The target is an Lrp/AsnC family transcriptional regulator from a Candidatus Bathyarchaeota archaeon.

Target sequence: MVHAFILVKSAPGKDKAVEGEVSKVKGVKETHPVTGPYDLVAIVEVSELKEIGNLVREKIRVIDGVIETLTLICVSC

Starting nanobody, numbered sequentially along the chain: QVQLQESGGGLVQAGGSLRLSCAASRSDITTYKVNWYRQPPGMQRELVATIFKSGSTYYADSVKGRFTISRDRARNTVYLQMNSLKPEDTGVYYCNALIGDLLTDPVGDYWGQGTQVTVSS

In silico complex, binder last:
């Protein structure tokens, strides 16, 4: 299994809507609002590394209100 | 294959205006989420504006009230209208879009080659 943390930055006023939509994405196990330059951390688990890139582009970045993402691949999970 | 092309860059005096255009080969770019980024000299690329698939928009604080992102379905083009330009707005401007048919083609993350904007004082 491949584990990743997807940091998500939302447009102003969109934090709750974005969290709701991200939490529904297949492969997203948890979502947590966070402080700092990003608004949300999504904890993701998939079978193959390339599935992370596809999930981010096809399921997360397309969400209305998502303005940036940062993918952190867990190297020792 | 899809290619993005920016146009409309150039040299302009501070306080002036420019309109950047972004079009895609073989696709209607107005149906996708489109971003404008810029890269100031010697700095990293930064997000400037977004138009979402829904038509809602986002702007970086440094450009709010001066820049407007829009789309024209008749011309299959996304625009960045840049008013009240400042020397700090100088940089290479890139359009970026997520384009693809999830059923037949993978979603691709596409970038144009960039267009230079230079604002003189």
């Amino acid at each position: 299994m491949v584990h990743a943390f997807i940091l998500v930055k939302s447009a102003p006023g969109k934090d709750k809507a974005v969290e709701g939509e991200v939490s529904k994405v297949k492969g997203v196990k948890e979502t947590h609002p966070v402080t700092g330059p990003y608004d949300l951390v999504a904890i993701v688990e998939v079978s193959e590394l390339k599935e992370i890139g596809n999930l981010v582009r096809e399921k997360i970045r397309v969400i209305d209100g998502v303005i940036e993402t940062l993918t952190l691949i867990c190297v020792s999970c | 294959q899809v290619q993005l092309q920016e146009s409309g860059g150039g040299l302009v005096q501070a306080g002036g205006s420019l309109r950047l255009s972004c079009a895609a080969s073989r696709s209607d770019i107005t149906t996708y989420k489109v971003n404008w980024y810029r890269q100031p000299p010697g700095m990293q690329r930064e997000l400037v504006a977004t138009i979402f698939k829904s038509g809602s928009t986002y702007y970086a604080d440094s450009v709010k009230g001066r820049f407007t992102i829009s789309r024209d379905r008749a011309r299959n083009t996304v625009y960045l209208q840049m008013n009240s330009l400042k020397p700090e707005d100088t940089g290479v401007y890139y359009c970026n879009a997520l384009i693809g048919d999830l059923l037949t083609d993978p979603v691709g993350d596409y970038w144009g080659q960039g267009t230079q904007v230079t604002v003189s004082s």

All structures and binding outcomes described here come from computation, not measurement.

## Position 58 in CDR2

The first mutant has valine in place of the binder's Tyr58, whose contacts are unknown because the starting design has no reliable pose. The predicted effect is negative. The mutant has no dependable pose either, so contacts cannot explain the result. The starting design remains the running best.

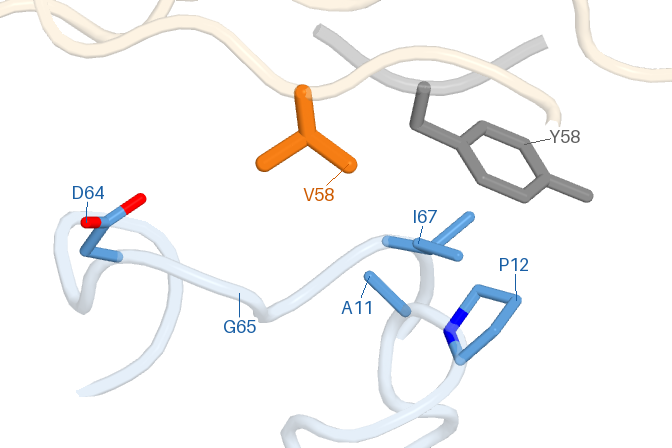
Valine in place of Tyr58 near target Ala11, Pro12 and Ile67, with the old side chain gray, the new one orange and target residues blue. In every panel, a dashed line is a polar contact in that particular model; a bond that most other predictions lack is treated as absent in the text.

## Position 52 in CDR2

Next comes leucine in place of the binder's Phe52, whose contacts are likewise uncertain. This is predicted to diminish binding, and phenylalanine stays. The pose is still unresolved, leaving it only a guess that the flat aromatic ring matters.

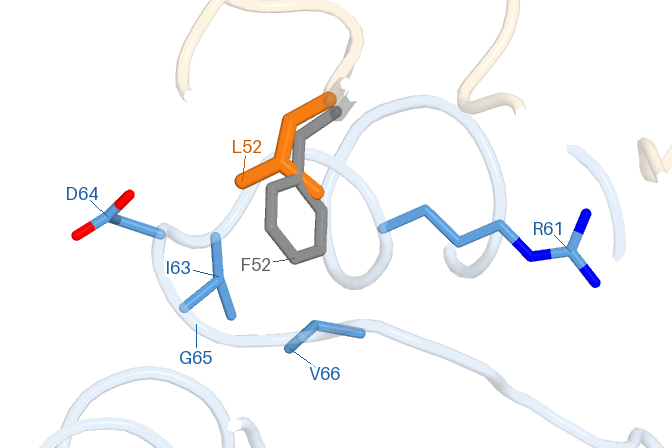
Leucine in place of Phe52 near target Asp64, Gly65 and Val66, with the old binder overlaid on the new pose.

## Position 108 in CDR3

This mutant carries aspartate in place of the binder's Gly108, which has no established contacts. The predicted effect is positive, making it the running best. A credible pose emerges, with Asp108 forming a salt bridge to Arg57 in a target helix. The charge pair probably anchors CDR3 in a way glycine cannot.

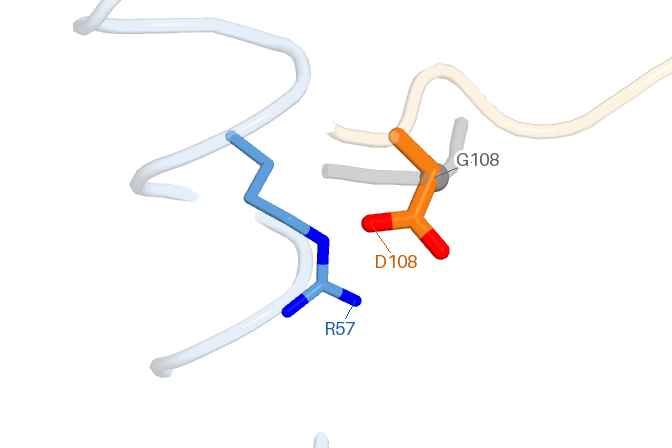
Aspartate in place of Gly108, with target Arg57.

## Position 54 in CDR2

The binder's Ser54 hydrogen-bonds to Asp64 in a target loop. Asparagine in place of Ser54 is predicted to diminish binding sharply, so serine is retained. The complex loses its defined pose. Asparagine can also donate hydrogen bonds, but its larger amide may not fit where the short hydroxyl does.

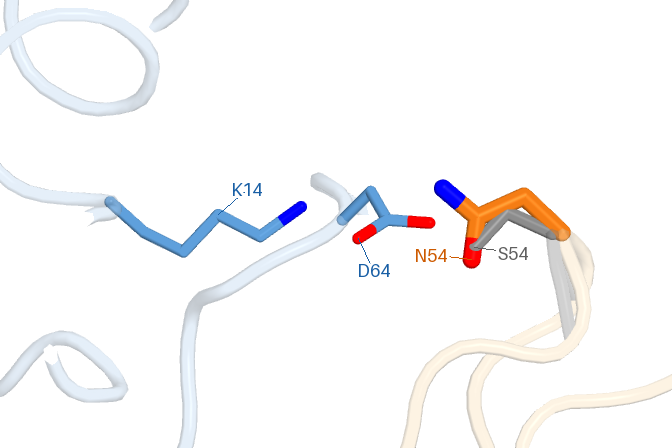
Asparagine in place of Ser54, overlaid on the earlier pose with target Lys14 and Asp64.

## Position 100 in CDR3

Here the replacement is aspartate in place of the binder's Gly100, which has no consistent contact with the target. Predicted binding is essentially unchanged, and the running best stands. Asp100 finds no partner either, although the binder's Pro106 now packs against target Glu58. Added negative charge seems to offer little without a positive group to meet.

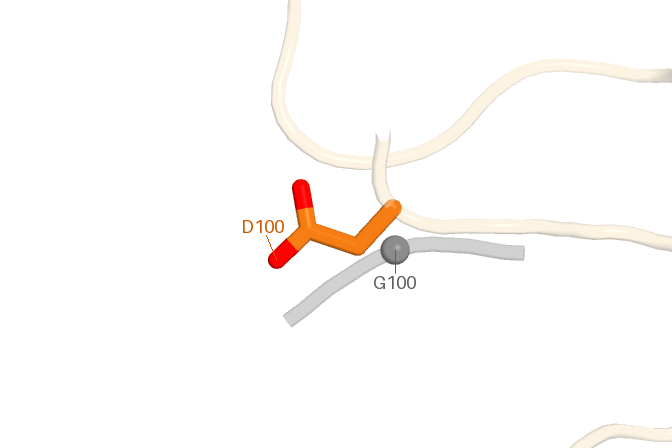
Aspartate in place of Gly100, with no target residue close enough to draw.

## Position 52 in CDR2, with tyrosine

In the running best, the binder's Phe52 lies against target Asp64, Gly65, Val66 and Ile67, where a loop leads into a strand. With tyrosine in place of Phe52, the predicted effect is strongly negative and the mutant is dropped. No reliable pose remains. The extra hydroxyl may be crowded or buried without a partner; together with the leucine result, this suggests a site suited to an unsubstituted aromatic ring.

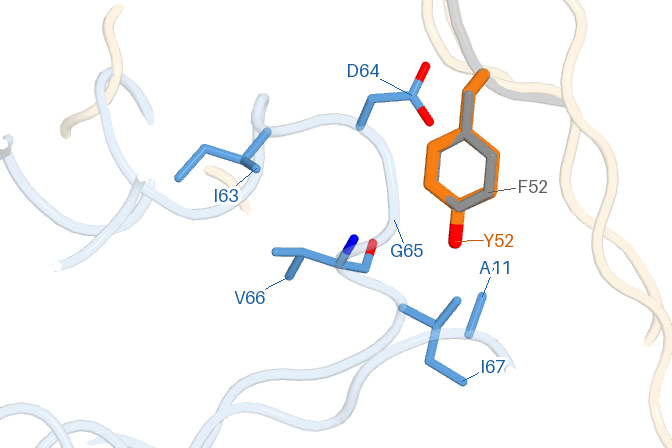
Tyrosine in place of Phe52, overlaid on the earlier pose with target Ala11 and Asp64 through Ile67.

## Position 98 in CDR3

The binder's Leu98 rests against target Arg61. Threonine in place of Leu98 is predicted to diminish binding greatly, and leucine stays. The mutant cannot be placed with confidence. Arginine has a hydrocarbon stem beneath its charged tip, which leucine probably covers better than a shorter, more polar residue can.

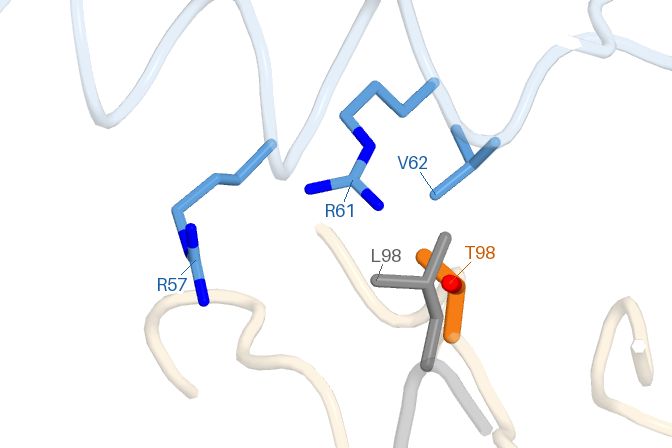
Threonine in place of Leu98, with target Arg57, Arg61 and Val62.

## Position 33 in CDR1

This mutant reverses a charge, with aspartate in place of the binder's Lys33, which hydrogen-bonds to the backbone of target Arg61 and Val66. The predicted effect is negative, so lysine is kept. The pose becomes uncertain. An acid might seem suited to the target's arginines, but aspartate lacks both lysine's reach and its ability to donate hydrogen bonds to backbone carbonyls, which likely accounts for the loss.

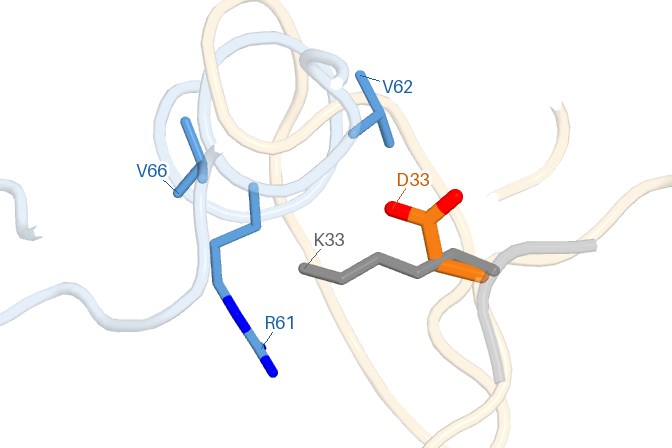
Aspartate in place of Lys33, overlaid on the earlier pose with target Arg61, Val62 and Val66.

## Position 109 in CDR3

The binder's Asp109 forms a salt bridge with target Arg61. Glutamine in place of Asp109 has a large negative predicted effect and is not carried forward. The mutant has no trustworthy pose. A neutral amide cannot reproduce the charge pair, suggesting that this bridge is a second anchor for CDR3.

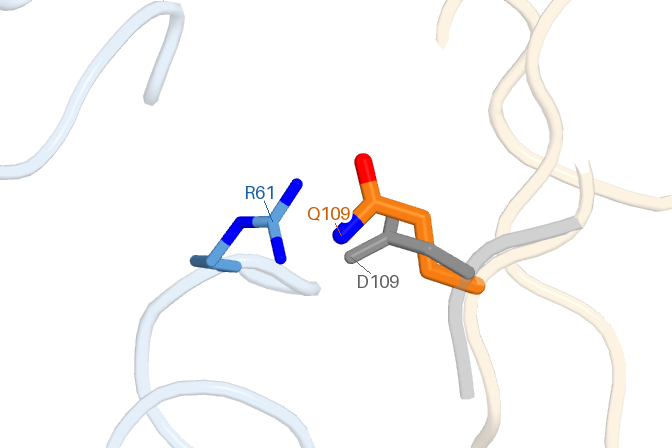
Glutamine in place of Asp109, overlaid on the earlier pose with target Arg61.

## Position 102 in CDR3

Next is serine in place of the binder's Leu102, which makes no sustained contact with the target. The replacement is predicted to boost binding and joins Asp108 in the running best. Ser102 only grazes target Glu58, too little to explain the gain. A small polar residue may simply suit this part of the loop better than an unengaged hydrophobic one.

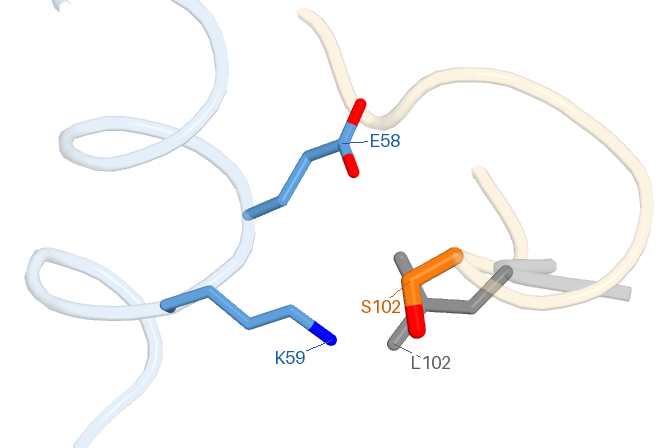
Serine in place of Leu102, with target Glu58 and Lys59.

## Position 56 in CDR2

The binder's Ser56 hydrogen-bonds to target Asp64. With threonine in place of Ser56, the predicted effect is negative, and serine remains. Thr56 loses the hydrogen bond and merely brushes target Lys14 and Asp64. Its added methyl group may crowd this edge of the interface.

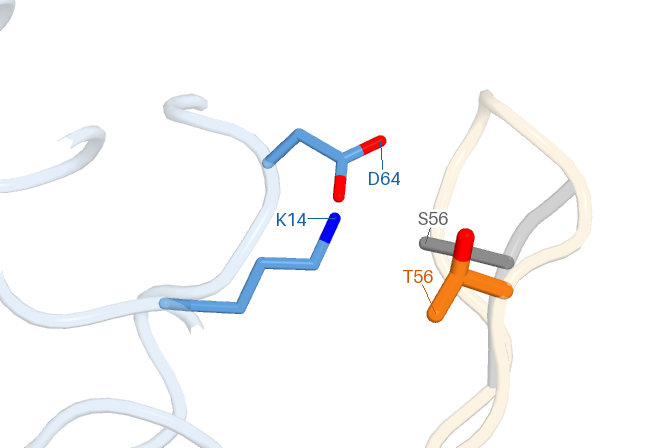
Threonine in place of Ser56, with target Lys14 and Asp64.

## Position 56 in CDR2, with glycine

Glycine in place of Ser56 removes the binder side chain that bonds to target Asp64. The predicted effect is neutral, leaving the running best as it is. Gly56 has no steady contact, but the backbone of the binder's Ser54 gains a hydrogen bond to target Asp64, perhaps compensating. Branching appears more costly here than losing the hydroxyl.

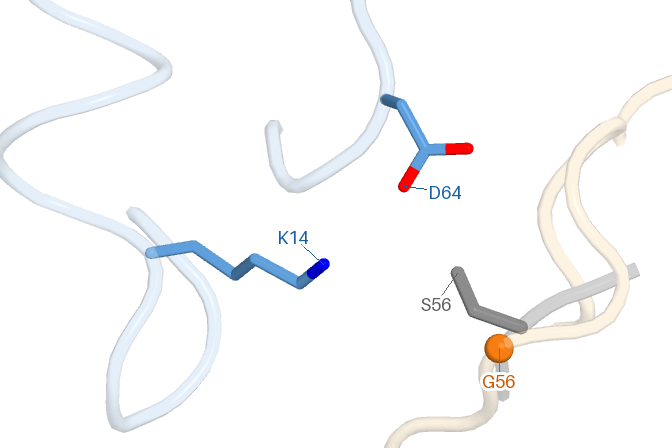
Glycine in place of Ser56, with target Lys14 and Asp64.

## Position 98 in CDR3, with histidine

The binder's Leu98 now packs against both Arg61 and Val62 of the target. Histidine in place of Leu98 is predicted to diminish binding severely and is set aside. His98 still lies against target Arg61 and adds a hydrogen bond to the backbone of target Arg57, but loses the contact with Val62. The new polar bond apparently cannot make up for leucine's nonpolar fit.

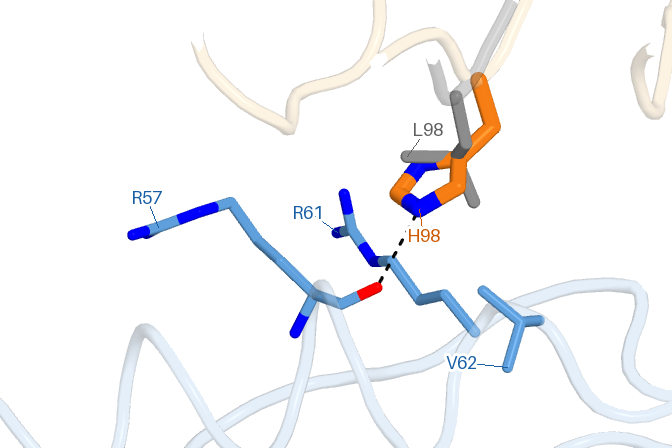
Histidine in place of Leu98, with target Arg57, Arg61 and Val62.

## Position 52 in CDR2, with leucine

Leucine in place of Phe52 returns, this time in a binder whose ring is seen to cover target Asp64 through Ile67. The predicted effect is strongly negative, and phenylalanine stays. A defined pose is lost. Hydrophobicity alone seems insufficient, since branched leucine cannot offer the same broad, flat face.

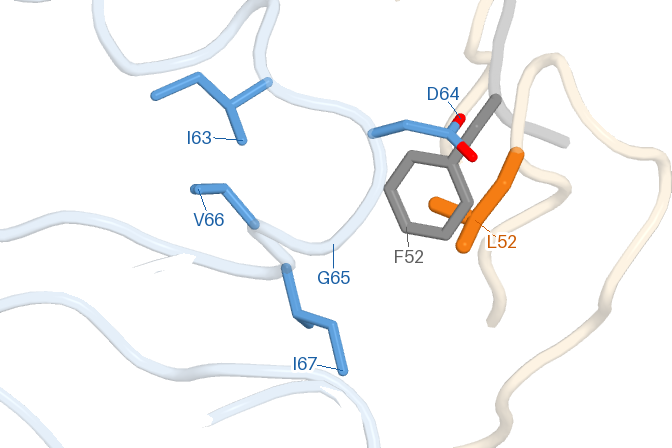
Leucine in place of Phe52, with target Ile63 through Ile67.

## Position 106 in CDR3

This mutant has alanine in place of the binder's Pro106, which makes only glancing contact with target Glu58. Predicted binding holds about level, and the running best keeps proline. Ala106 touches the same target residue just as lightly, so proline's rigid ring appears dispensable.

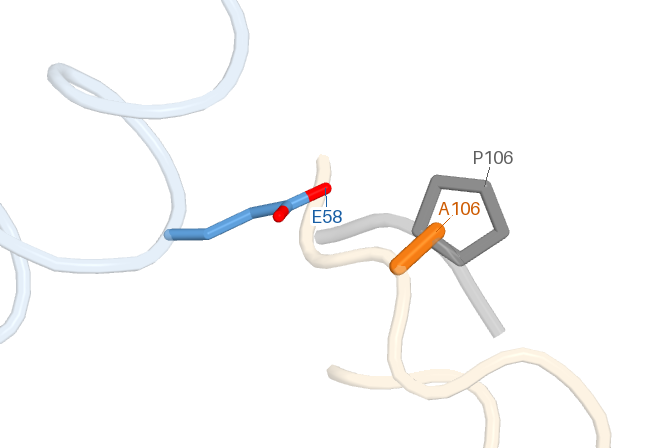
Alanine in place of Pro106, with target Glu58.

## Position 98 in CDR3, with threonine

Threonine in place of Leu98 is tried again, now in the binder carrying Ser102, where leucine contacts target Arg61 and Val62. It is predicted to diminish binding markedly and is discarded. Once more no reliable pose results. Both polar residues tried here point toward a need for a sizeable aliphatic side chain.

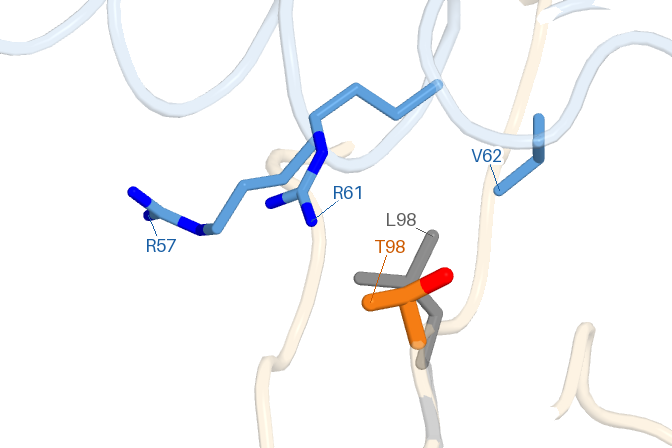
Threonine in place of Leu98, overlaid on the earlier pose with target Arg57, Arg61 and Val62.

## Position 96 in CDR3

The binder's Asn96 just reaches target Arg61. For arginine in place of Asn96, the predicted effect is heavily negative, so asparagine is retained. The complex has no settled pose. A long, positive side chain could repel target Arg61 or disturb its salt bridge with the binder's Asp109.

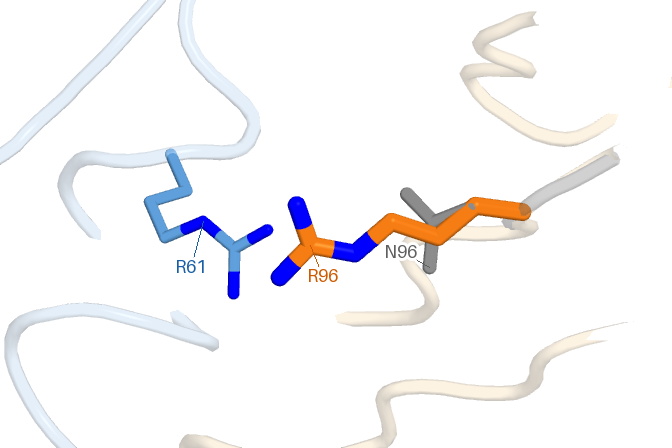
Arginine in place of Asn96, overlaid on the earlier pose with target Arg61.

## Position 31 in CDR1

Here the binder has isoleucine in place of Thr31, a residue with no persistent target contact. The replacement is predicted to boost binding, and the mutant becomes the running best. Ile31 makes no steady contact either, but the binder's Tyr32 now packs against target Val62, and its Ser54 backbone gains a hydrogen bond to target Asp64. Meanwhile the binder's Lys33 loses its bond to the backbone of target Arg61 and sits near that residue's like charge. The benefit is probably indirect, perhaps through a shift in CDR1.

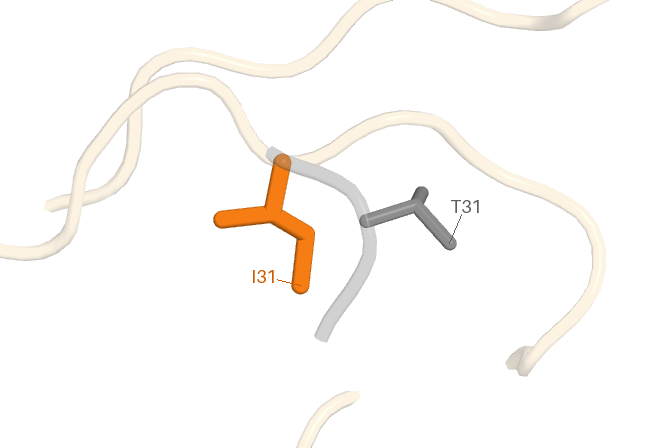
Isoleucine in place of Thr31, with no target residue close enough to draw.

## The design and the target's preferences

The best design overall carries Ile31, Ser102 and Asp108. Its predicted binding is far better than the starting design's, and its modelled interface is of moderate confidence.

Final sequence: QVQLQESGGGLVQAGGSLRLSCAASRSDITIYKVNWYRQPPGMQRELVATIFKSGSTYYADSVKGRFTISRDRARNTVYLQMNSLKPEDTGVYYCNALIGDSLTDPVDDYWGQGTQVTVSS

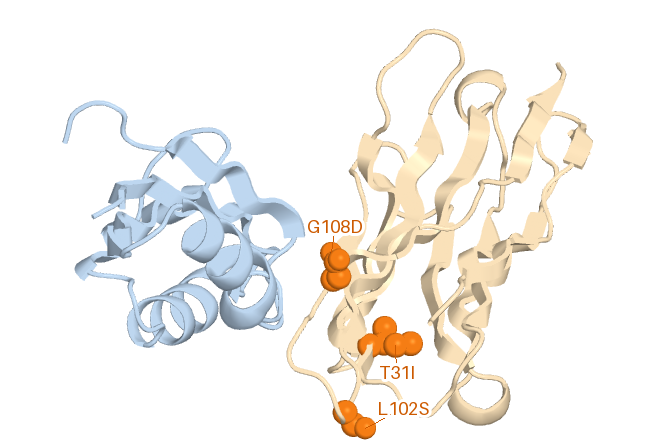
The final complex, with the target pale blue, the binder pale orange and side chains that differ from the start as orange spheres.

The predictions favor acidic residues at binder positions 108 and 109, paired with target Arg57 and Arg61, and an aliphatic leucine at 98 against target Arg61 and Val62. The binder's Tyr32 and Val107 also pack against target Val62, and the Val107 backbone bonds to target Arg57, though neither position was varied.

In CDR2, they favor phenylalanine at 52 over target Ala11 and Asp64 through Ile67, and tyrosine at 58 against target Ala11, Pro12 and Ile67. Small residues suit the edge: Ser54 bonds to target Asp64, while Ser56, which finally bonds to target Lys14, could earlier give way to glycine. In CDR1, lysine at 33 supplies a donor to the backbone of target Val66. Binder positions 100 and 106 tolerate the replacements tried, and the gains at 31 and 102 show that residues with little contact can still matter.

The predictions argue against leucine or tyrosine at binder position 52, valine at 58, extra bulk at 54 or 56, polar residues at 98, an acid at 33, arginine at 96 and loss of the charge at 109.